Design review of a minibinder against a Uma2 family endonuclease

The starting design is an 89-residue minibinder that lays a beta sheet, its loops and a helix against a Uma2 family endonuclease from a Saprospiraceae bacterium. Every structure described here is a computed model, and every binding outcome is a prediction drawn from those models.

Target sequence: MLIAEKKITVEEFRQMEFEGEDAYHELINGEIVKESGPTPLHQKVSFLLSLSMGNFIVEKNLGNLFTAPVDVFLHENIHVLPDLVFVSNANKGIIDYKEGIMGVPELVVEIISPSSIYKDRVLKNNDYEAAGVHEYWLVDPKNQSVEVYENVDKAFQLLAFSAEAGKVHSKVLEGFELDITTIFQPA

Starting binder sequence: MIFLVEFKANGGFIVEFYKIGDFIRVDFVNHELKEPPMLTFHISKNSKEKIKKMLKVANKLGLEAELNPNDPSEIIVEYEGEEYIIKLP

A model of the two together, with the target as the first chain:
């Protein structure tokens, strides 16, 4: 039978968001219940990236790297919880070890999960851009991609990109280079 | 990143195509909803399974899209009586 113009529901679309990931799913009372918290994949990618960046930062004495959860107050009305935050030695005055990062860090990393795609690609991207974050790393385990944006006059421009294989680099962490397979391949 | 083309799909969704590095980025998004739903695919001509998943999403949203049967480096979109060809790197 023929062409039917059936509109897809938002819930049907959200199920497709999860089917594109190696995300945790359970059946409870015959219904699929998605896990909205961080997955082991997200946590592994976060750990491997923080290990690589952290080793470089410590070796070169560049500043401080913080891993989630860490409160960042870009200004009084914008509060975020990035996956990784780098604050240079010259900017260390924004670090309040009791309360959080009180100002604009030089580098922020977001590792995308199914529940955060729009937030990380649109909402946080705009907030980091407008606030003057120097460098924004958008890490996508589903696509096995890393996008690195640099801030030029309050406008993010693509500095580096790789998907599936290849390398990206940082200007903020001068000389740092990441082979993206090291964070996406299972050990 | 270079914007190529966008299409309106069912349910208030927009399908946007961009060139990014050696890939095409395809976004499925509905900006108008509370908690806007979104999917992103980064595809090249070698991304056979990602292309299939991307096209499945597009067709479920009512966008007529297929891989060119005579050229696997091209996605063909039929939209409002016009044919659009998106070249995969």
């Amino acid at each position: 039978m023929l062409i039917a113009e059936k509109k897809i529901t938002v819930e049907e679309f959200r199920q497709m968001e999860f089917e594109g990931e190696d995300a945790y799913h359970e059946l409870i009372n015959g219904e699929i219940v998605k896990e909205s918290g961080p997955t082991p994949l997200h946590q592994k990618v976060s750990f491997l990236l923080s290990l690589s960046m952290g080793n470089f930062i410590v070796e070169k004495n560049l500043g401080n790297l913080f891993t989630a959860p860490v409160d960042v107050f870009l200004h009084e009305n914008i509060h975020v919880l990035p996956d990784l935050v780098f604050v240079s030695n010259a900017n260390k005055g924004i670090i309040d070890y009791k309360e959080g990062i009180m100002g604009v860090p030089e580098l922020v990393v977001e590792i995308i999960s199914p529940s955060s795609i729009y937030k990380d690609r649109v909402l946080k991207n705009n907030d980091y851009e407008a606030a003057g974050v120097h460098e924004y790393w958008l890490v996508d385990p589903k696509n096995q991609s890393v996008e690195v944006y640099e801030n030029v006059d309050k406008a993010f421009q693509l500095l580096a990109f790789s998907a599936e294989a290849g390398k990206v680099h940082s200007k903020v962490l001068e000389g740092f280079e990441l082979d993206i397979t090291t964070i996406f391949q299972p050990a | 990143m270079i914007f190529l083309v966008e299409f309106k799909a069912n349910g208030g969704f927009i399908v946007e195509f961009y060139k990014i590095g050696d890939f095409i980025r395809v976004d499925f998004v509905n900006h108008e909803l509370k908690e806007p739903p979104m999917l992103t695919f980064h595809i090249s001509k070698n991304s056979k399974e990602k292309i299939k998943k991307m096209l499945k999403v597009a067709n479920k949203l009512g966008l007529e899209a297929e891989l060119n049967p005579n050229d696997p480096s091209e996605i063909i979109v039929e939209y409002e009586g016009e044919e659009y060809i998106i070249k995969l790197p």

The binder's fourth strand runs through the middle of the interface. There, M38 lies against the target's helical residues I117, Y118 and R121, while T40 and H42 make backbone hydrogen bonds to the target's N143. The binder's I20 and F23 cover the area around target F161, and its R25 and K50 form salt bridges with target E147 and E164, respectively. Binder residues including F28, L39 and V57 meet the target's N-terminal segment around F13 and M16. Each round is compared with the baseline, the best design up to that point.

Round 1 makes the H42F mutation, which is predicted to boost affinity greatly. On the binder's fourth strand, histidine hydrogen-bonds to target S145 and the N143 backbone and rests against N143 and F161. Phenylalanine gives up those hydrogen bonds but touches target R121, N143, S145, E147 and F161. A larger, nonpolar ring probably fills this site better, since even polar side chains offer carbon-rich surfaces to lie against. H42F enters the baseline.

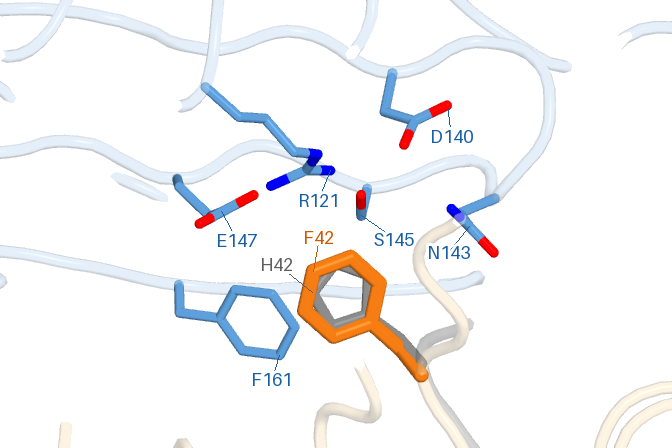
H42F among target R121, N143, S145, E147 and F161, with the old side chain in gray, the new one in orange and target residues in blue. In every panel, a dashed line is a polar contact in that particular model; the discussion ignores those that don't recur across predictions.

In round 2, L39M pushes predicted binding neither up nor down. Leucine, also on the fourth strand, contacts target F13 and E17, whereas methionine only grazes target I117. The leucine's contacts appear to be worth little. The baseline is unchanged.

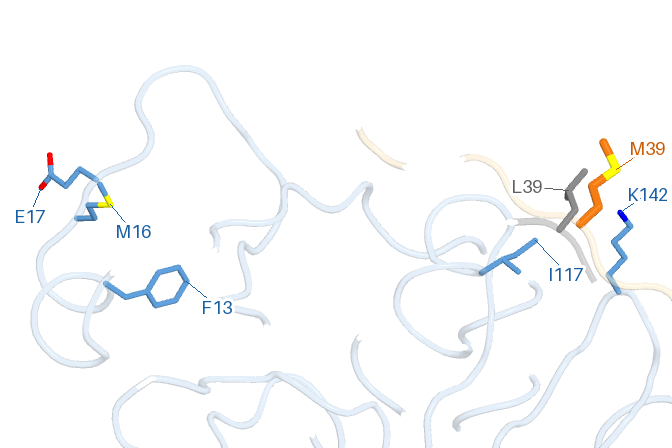
L39M with target F13, M16, E17, I117 and K142.

Round 3 looks at F28E, and the predicted call is no real change in binding. The phenylalanine on the binder's third strand leans against target F13, while glutamate finds no lasting partner. That an aromatic contact can go without cost suggests it contributes little. The baseline keeps F28.

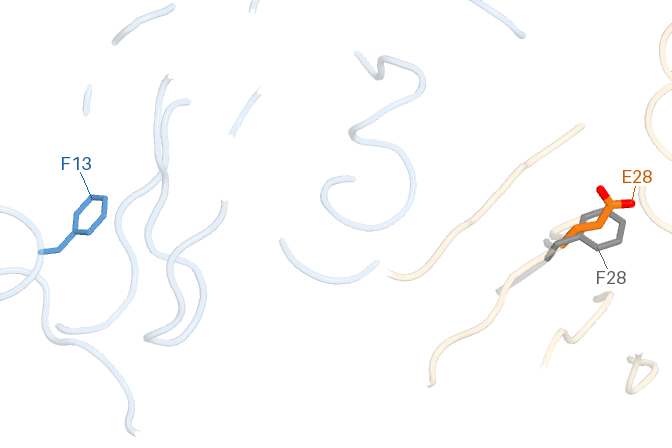
F28E beside target F13.

With F42W in round 4, the binder is predicted to hold the target far more loosely. Phenylalanine sits among target R121, N143, S145, E147 and F161, but the tryptophan variant cannot be placed reliably, so its contacts are unknown. A plausible reading is that the double ring is too bulky for the site. F42 stays.

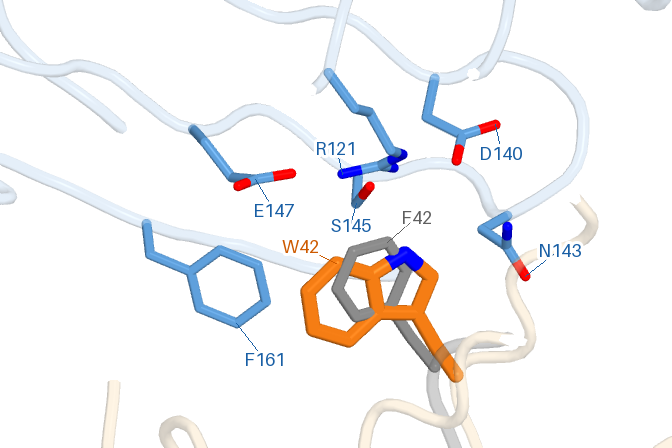
F42W with target R121, N143, S145, E147 and F161.

After F23Q/F42L in round 5, the binder is expected to bind much more weakly. In the baseline, F23 on the third strand covers target F161 and A163, and F42 also touches F161. The variant has no dependable modelled position. Removing both rings may leave the F161 area poorly covered, though the loss cannot be assigned to either mutation alone. Both are dropped.

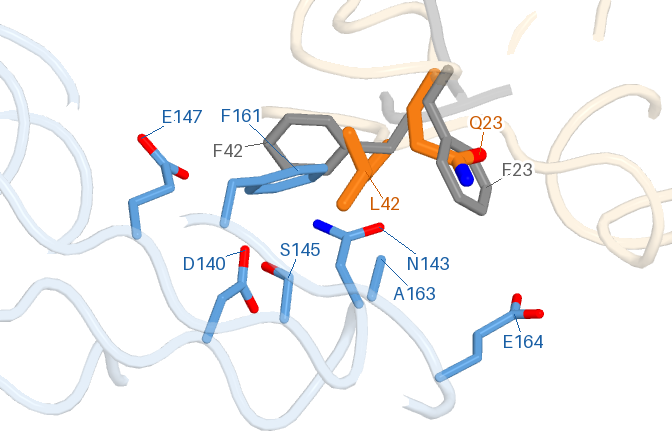
F23Q/F42L with target N143, S145, E147, F161, A163 and E164.

Round 6 brings the M1H/F41H variant, which is predicted to lose affinity. The binder's terminal methionine only brushes target Y149 and L158, while histidine rests against Y149 and hydrogen-bonds to it. Position 41, on the fourth strand, skims target N143 both before and after, and binder K50 gains contact with target E164. These added contacts do not explain the decline, and the two mutations cannot be separated. Neither is kept.

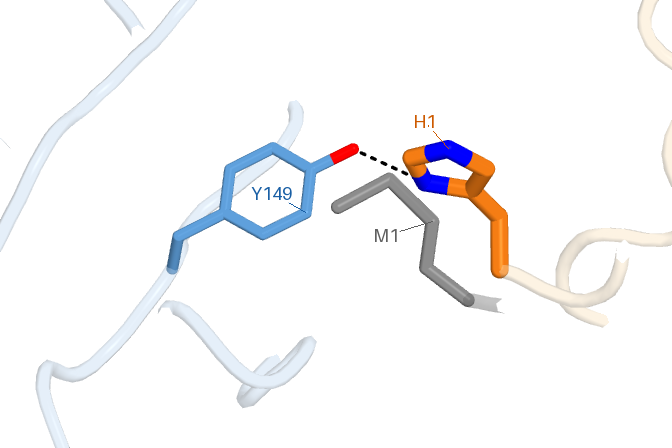
M1H beside target Y149.

The F28L mutation of round 7 leaves predicted affinity about where it was. Leucine preserves the contact that phenylalanine makes with target F13. With aromatic, aliphatic and acidic side chains all faring alike, binder position 28 seems to have little influence. The baseline stands.

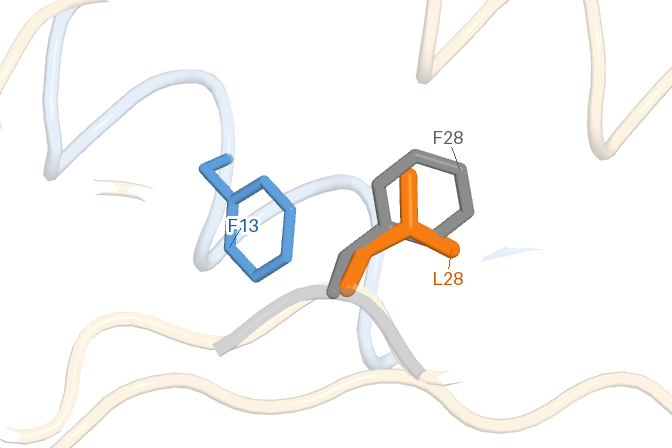
F28L beside target F13.

In round 8, F23H pushes predicted binding upward. Histidine lies against target F161 and A163 just as phenylalanine does, and elsewhere binder N10 gains a hydrogen bond to the backbone of target K6. A smaller, more polar ring may suit this spot near the target's acidic E164, but the contacts at position 23 show no clear cause. F23H joins H42F in the baseline.

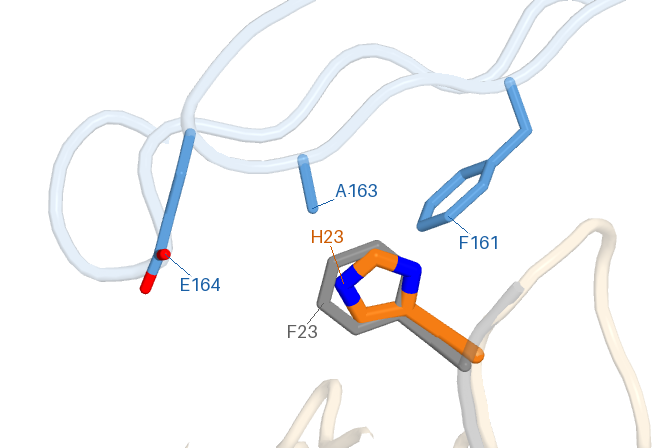
F23H with target F161, A163 and E164.

Round 9 looks at L39A/V57L, and the prediction is that binding stays about the same. Binder L39 contacts target F13, M16 and E17, whereas alanine only just reaches I117. On the binder's first helix, V57 touches target M16, and leucine loses that contact. The binder also shifts, so that its own F13 and F28 leave the target's F13 and its N10 loses the bond to target K6. Shedding so much without penalty suggests that the target's N-terminal segment provides little of the hold. Neither mutation is carried forward.

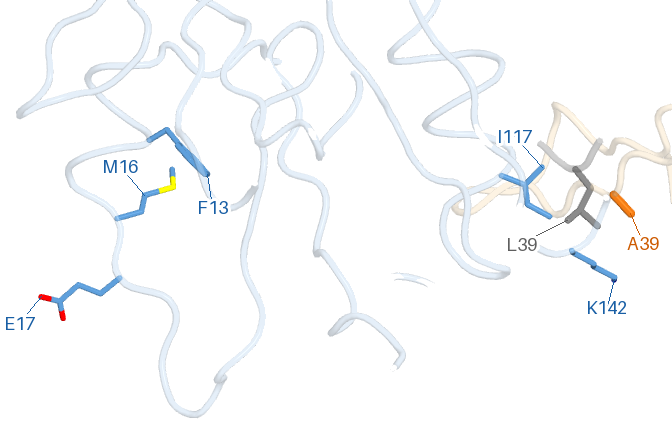
L39A with target F13, M16, E17, I117 and K142.

With N59R in round 10, the binder is expected to bind much like the baseline. Neither asparagine nor arginine at this first-helix position stays in touch with the target, so the added charge has no evident partner there. The bond from binder N10 to target K6 disappears again without cost, which makes it an unlikely explanation for round 8. The baseline keeps N59.

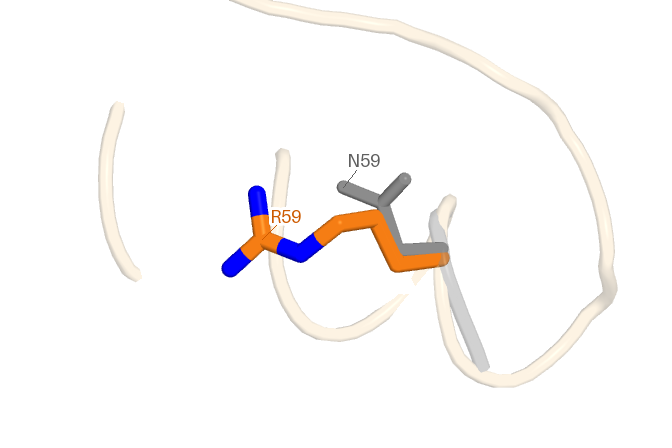
N59R, with no target residue close enough to be drawn.

After R25K in round 11, the binder is predicted to bind as before. Arginine on the third strand forms a salt bridge with target E147 while sitting near the like charge of target R121. Lysine remains near R121 but loses the bridge, and the bond from binder N10 to target K6 also goes. The bridge therefore looks dispensable, at least while position 25 stays positively charged. R25 is retained.

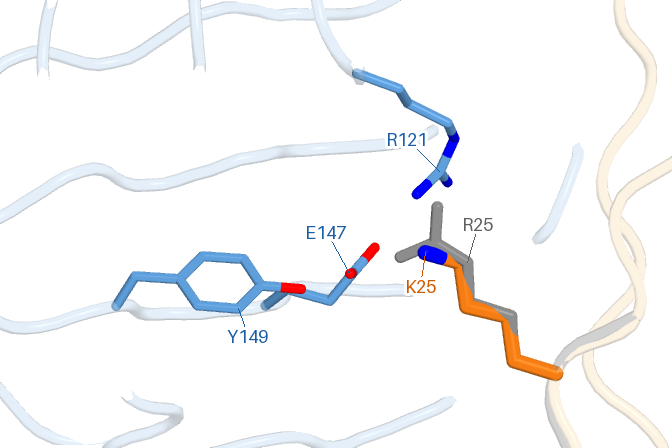
R25K with target R121, E147 and Y149.

The H31R variant of round 12 is expected to keep the baseline's affinity. This binder loop histidine both rests on target Y118 and hydrogen-bonds to it, while arginine keeps only the packing. Covering the tyrosine may matter more than bonding to it. The baseline does not change.

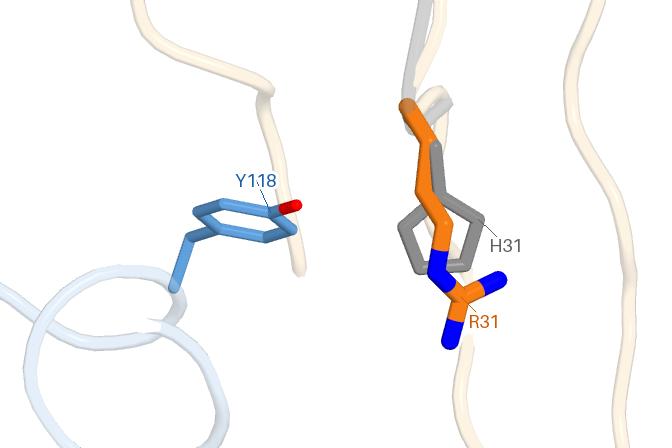
H31R beside target Y118.

Round 13 makes the N10P/L39E mutations, which together are predicted to boost affinity. On the binder's first strand, N10 hydrogen-bonds to target E5 and the K6 backbone, and proline lets go of both. At position 39, glutamate trades leucine's contacts with target F13, M16 and E17 for a salt bridge to target K142. The binder shifts, and its T40 gains a backbone hydrogen bond to K142. Its F13 and F28 leave the target's F13, and its L33 leaves target V10.

Methionine and alanine at position 39 also leave the N-terminal segment but bring no predicted gain, so the new hold on K142 is a plausible cause. Neither mutation is tested alone, however, and the proline may contribute. Both enter the baseline.

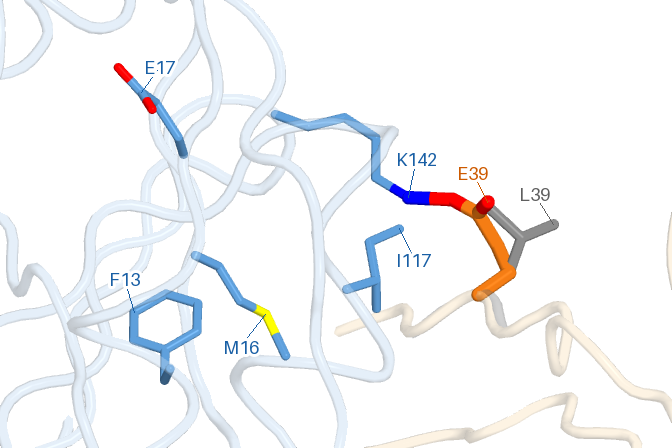
L39E with target F13, M16, E17, I117 and K142.

In round 14, R25I/K50R pushes predicted binding sharply downward. In the baseline, binder R25 bridges to target E147 and hydrogen-bonds to Y149. Binder K50, on the first helix, bridges to target E164 and hydrogen-bonds to the N143 backbone. The variant yields no trustworthy arrangement to compare. Isoleucine removes a charge that the tolerated lysine preserves at position 25, and arginine's broader tip may not fit where K50 does, so either or both could be responsible. The pair is dropped.

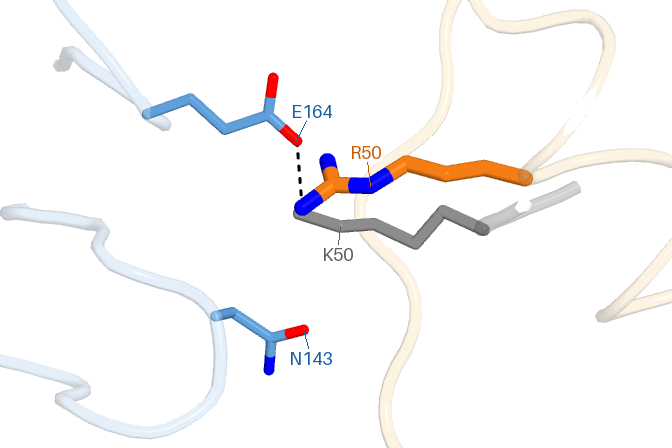
K50R with target N143 and E164.

Round 15 looks at F41Y, and the predicted call is little effect on binding. The binder's phenylalanine makes only glancing contact with target N143, and tyrosine is similarly marginal against K142 and N143. The added hydroxyl seems to find nothing useful to do. F41 stays.

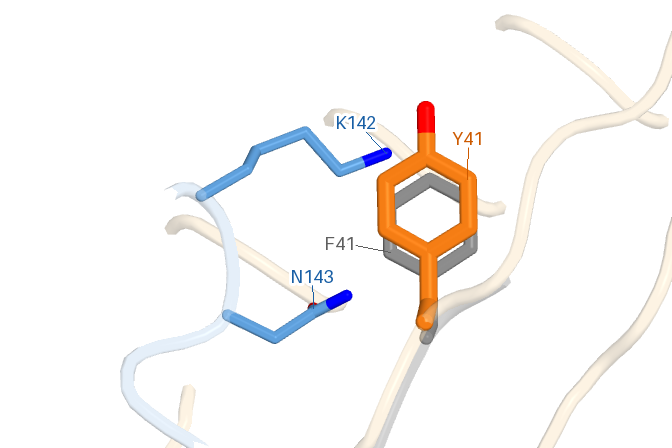
F41Y with target K142 and N143.

With F41L in round 16, the binder is predicted to hold the target about as tightly as the baseline does. Leucine skims target N143 as phenylalanine does. Elsewhere, binder T40 loses its backbone bond to target K142, F42 loses touch with target R121, and binder K53 comes near the like charge of K142. Position 41 apparently needs no ring, and the T40 bond to K142 does not look essential. The baseline stands.

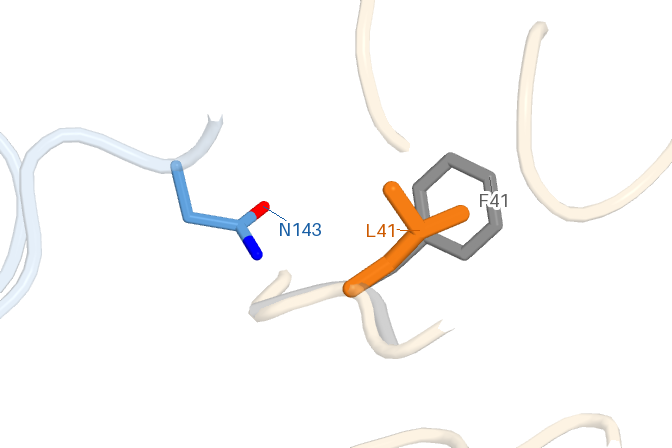
F41L beside target N143.

After D22Y/V29A in round 17, the binder is expected to bind more loosely. The loop residue D22 lightly touches target F161, and tyrosine makes no persistent contact. On the binder's third strand, V29 rests against target Y118, which the shorter alanine no longer reaches. Uncovering Y118 is a reasonable explanation, although the change at position 22 could share the responsibility. Neither mutation is kept.

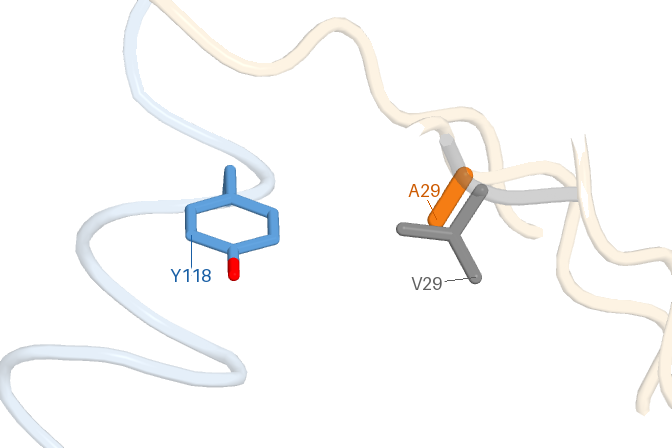
V29A beside target Y118.

The best design overall is the one from round 13, which carries N10P/F23H/L39E/H42F. It is predicted to bind far better than the starting design, and its interface is modelled with confidence.

Final binder sequence: MIFLVEFKAPGGFIVEFYKIGDHIRVDFVNHELKEPPMETFFISKNSKEKIKKMLKVANKLGLEAELNPNDPSEIIVEYEGEEYIIKLP

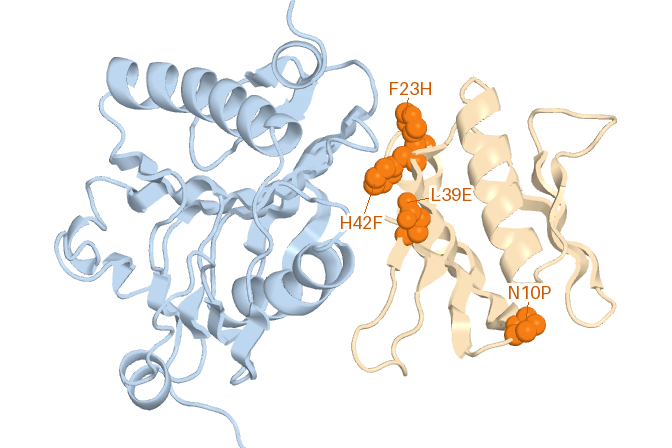
The whole final complex, with the target in pale blue, the binder in pale orange and the side chains that differ from the start as orange spheres.

For this target, the predictions favor a binder that spans the helix bearing Y118 and R121, the K142 and N143 loop, and the strands around E147 and F161. The clearest preference is for phenylalanine at binder position 42, where histidine does much less well and tryptophan is strongly disfavored. Histidine is preferred to phenylalanine at position 23, over target F161 and A163. Glutamate at position 39, facing target K142, is favored in combination with proline at position 10.

The models also support keeping target Y118 covered, with valine at binder position 29 and either histidine or arginine at 31. Binder I20, P36, M38 and T40 supply further contacts but are never varied, so their requirements are unknown. Arginine or lysine serves at position 25, and lysine is the safer choice at 50, next to target E164.

The predictions argue against replacing the rings at binder positions 23 and 42 together, and against the pairs R25I/K50R, M1H/F41H and D22Y/V29A. They show little to gain from the single substitutions tried at positions 28, 41 and 59, or from preserving contacts with the target's N-terminal segment.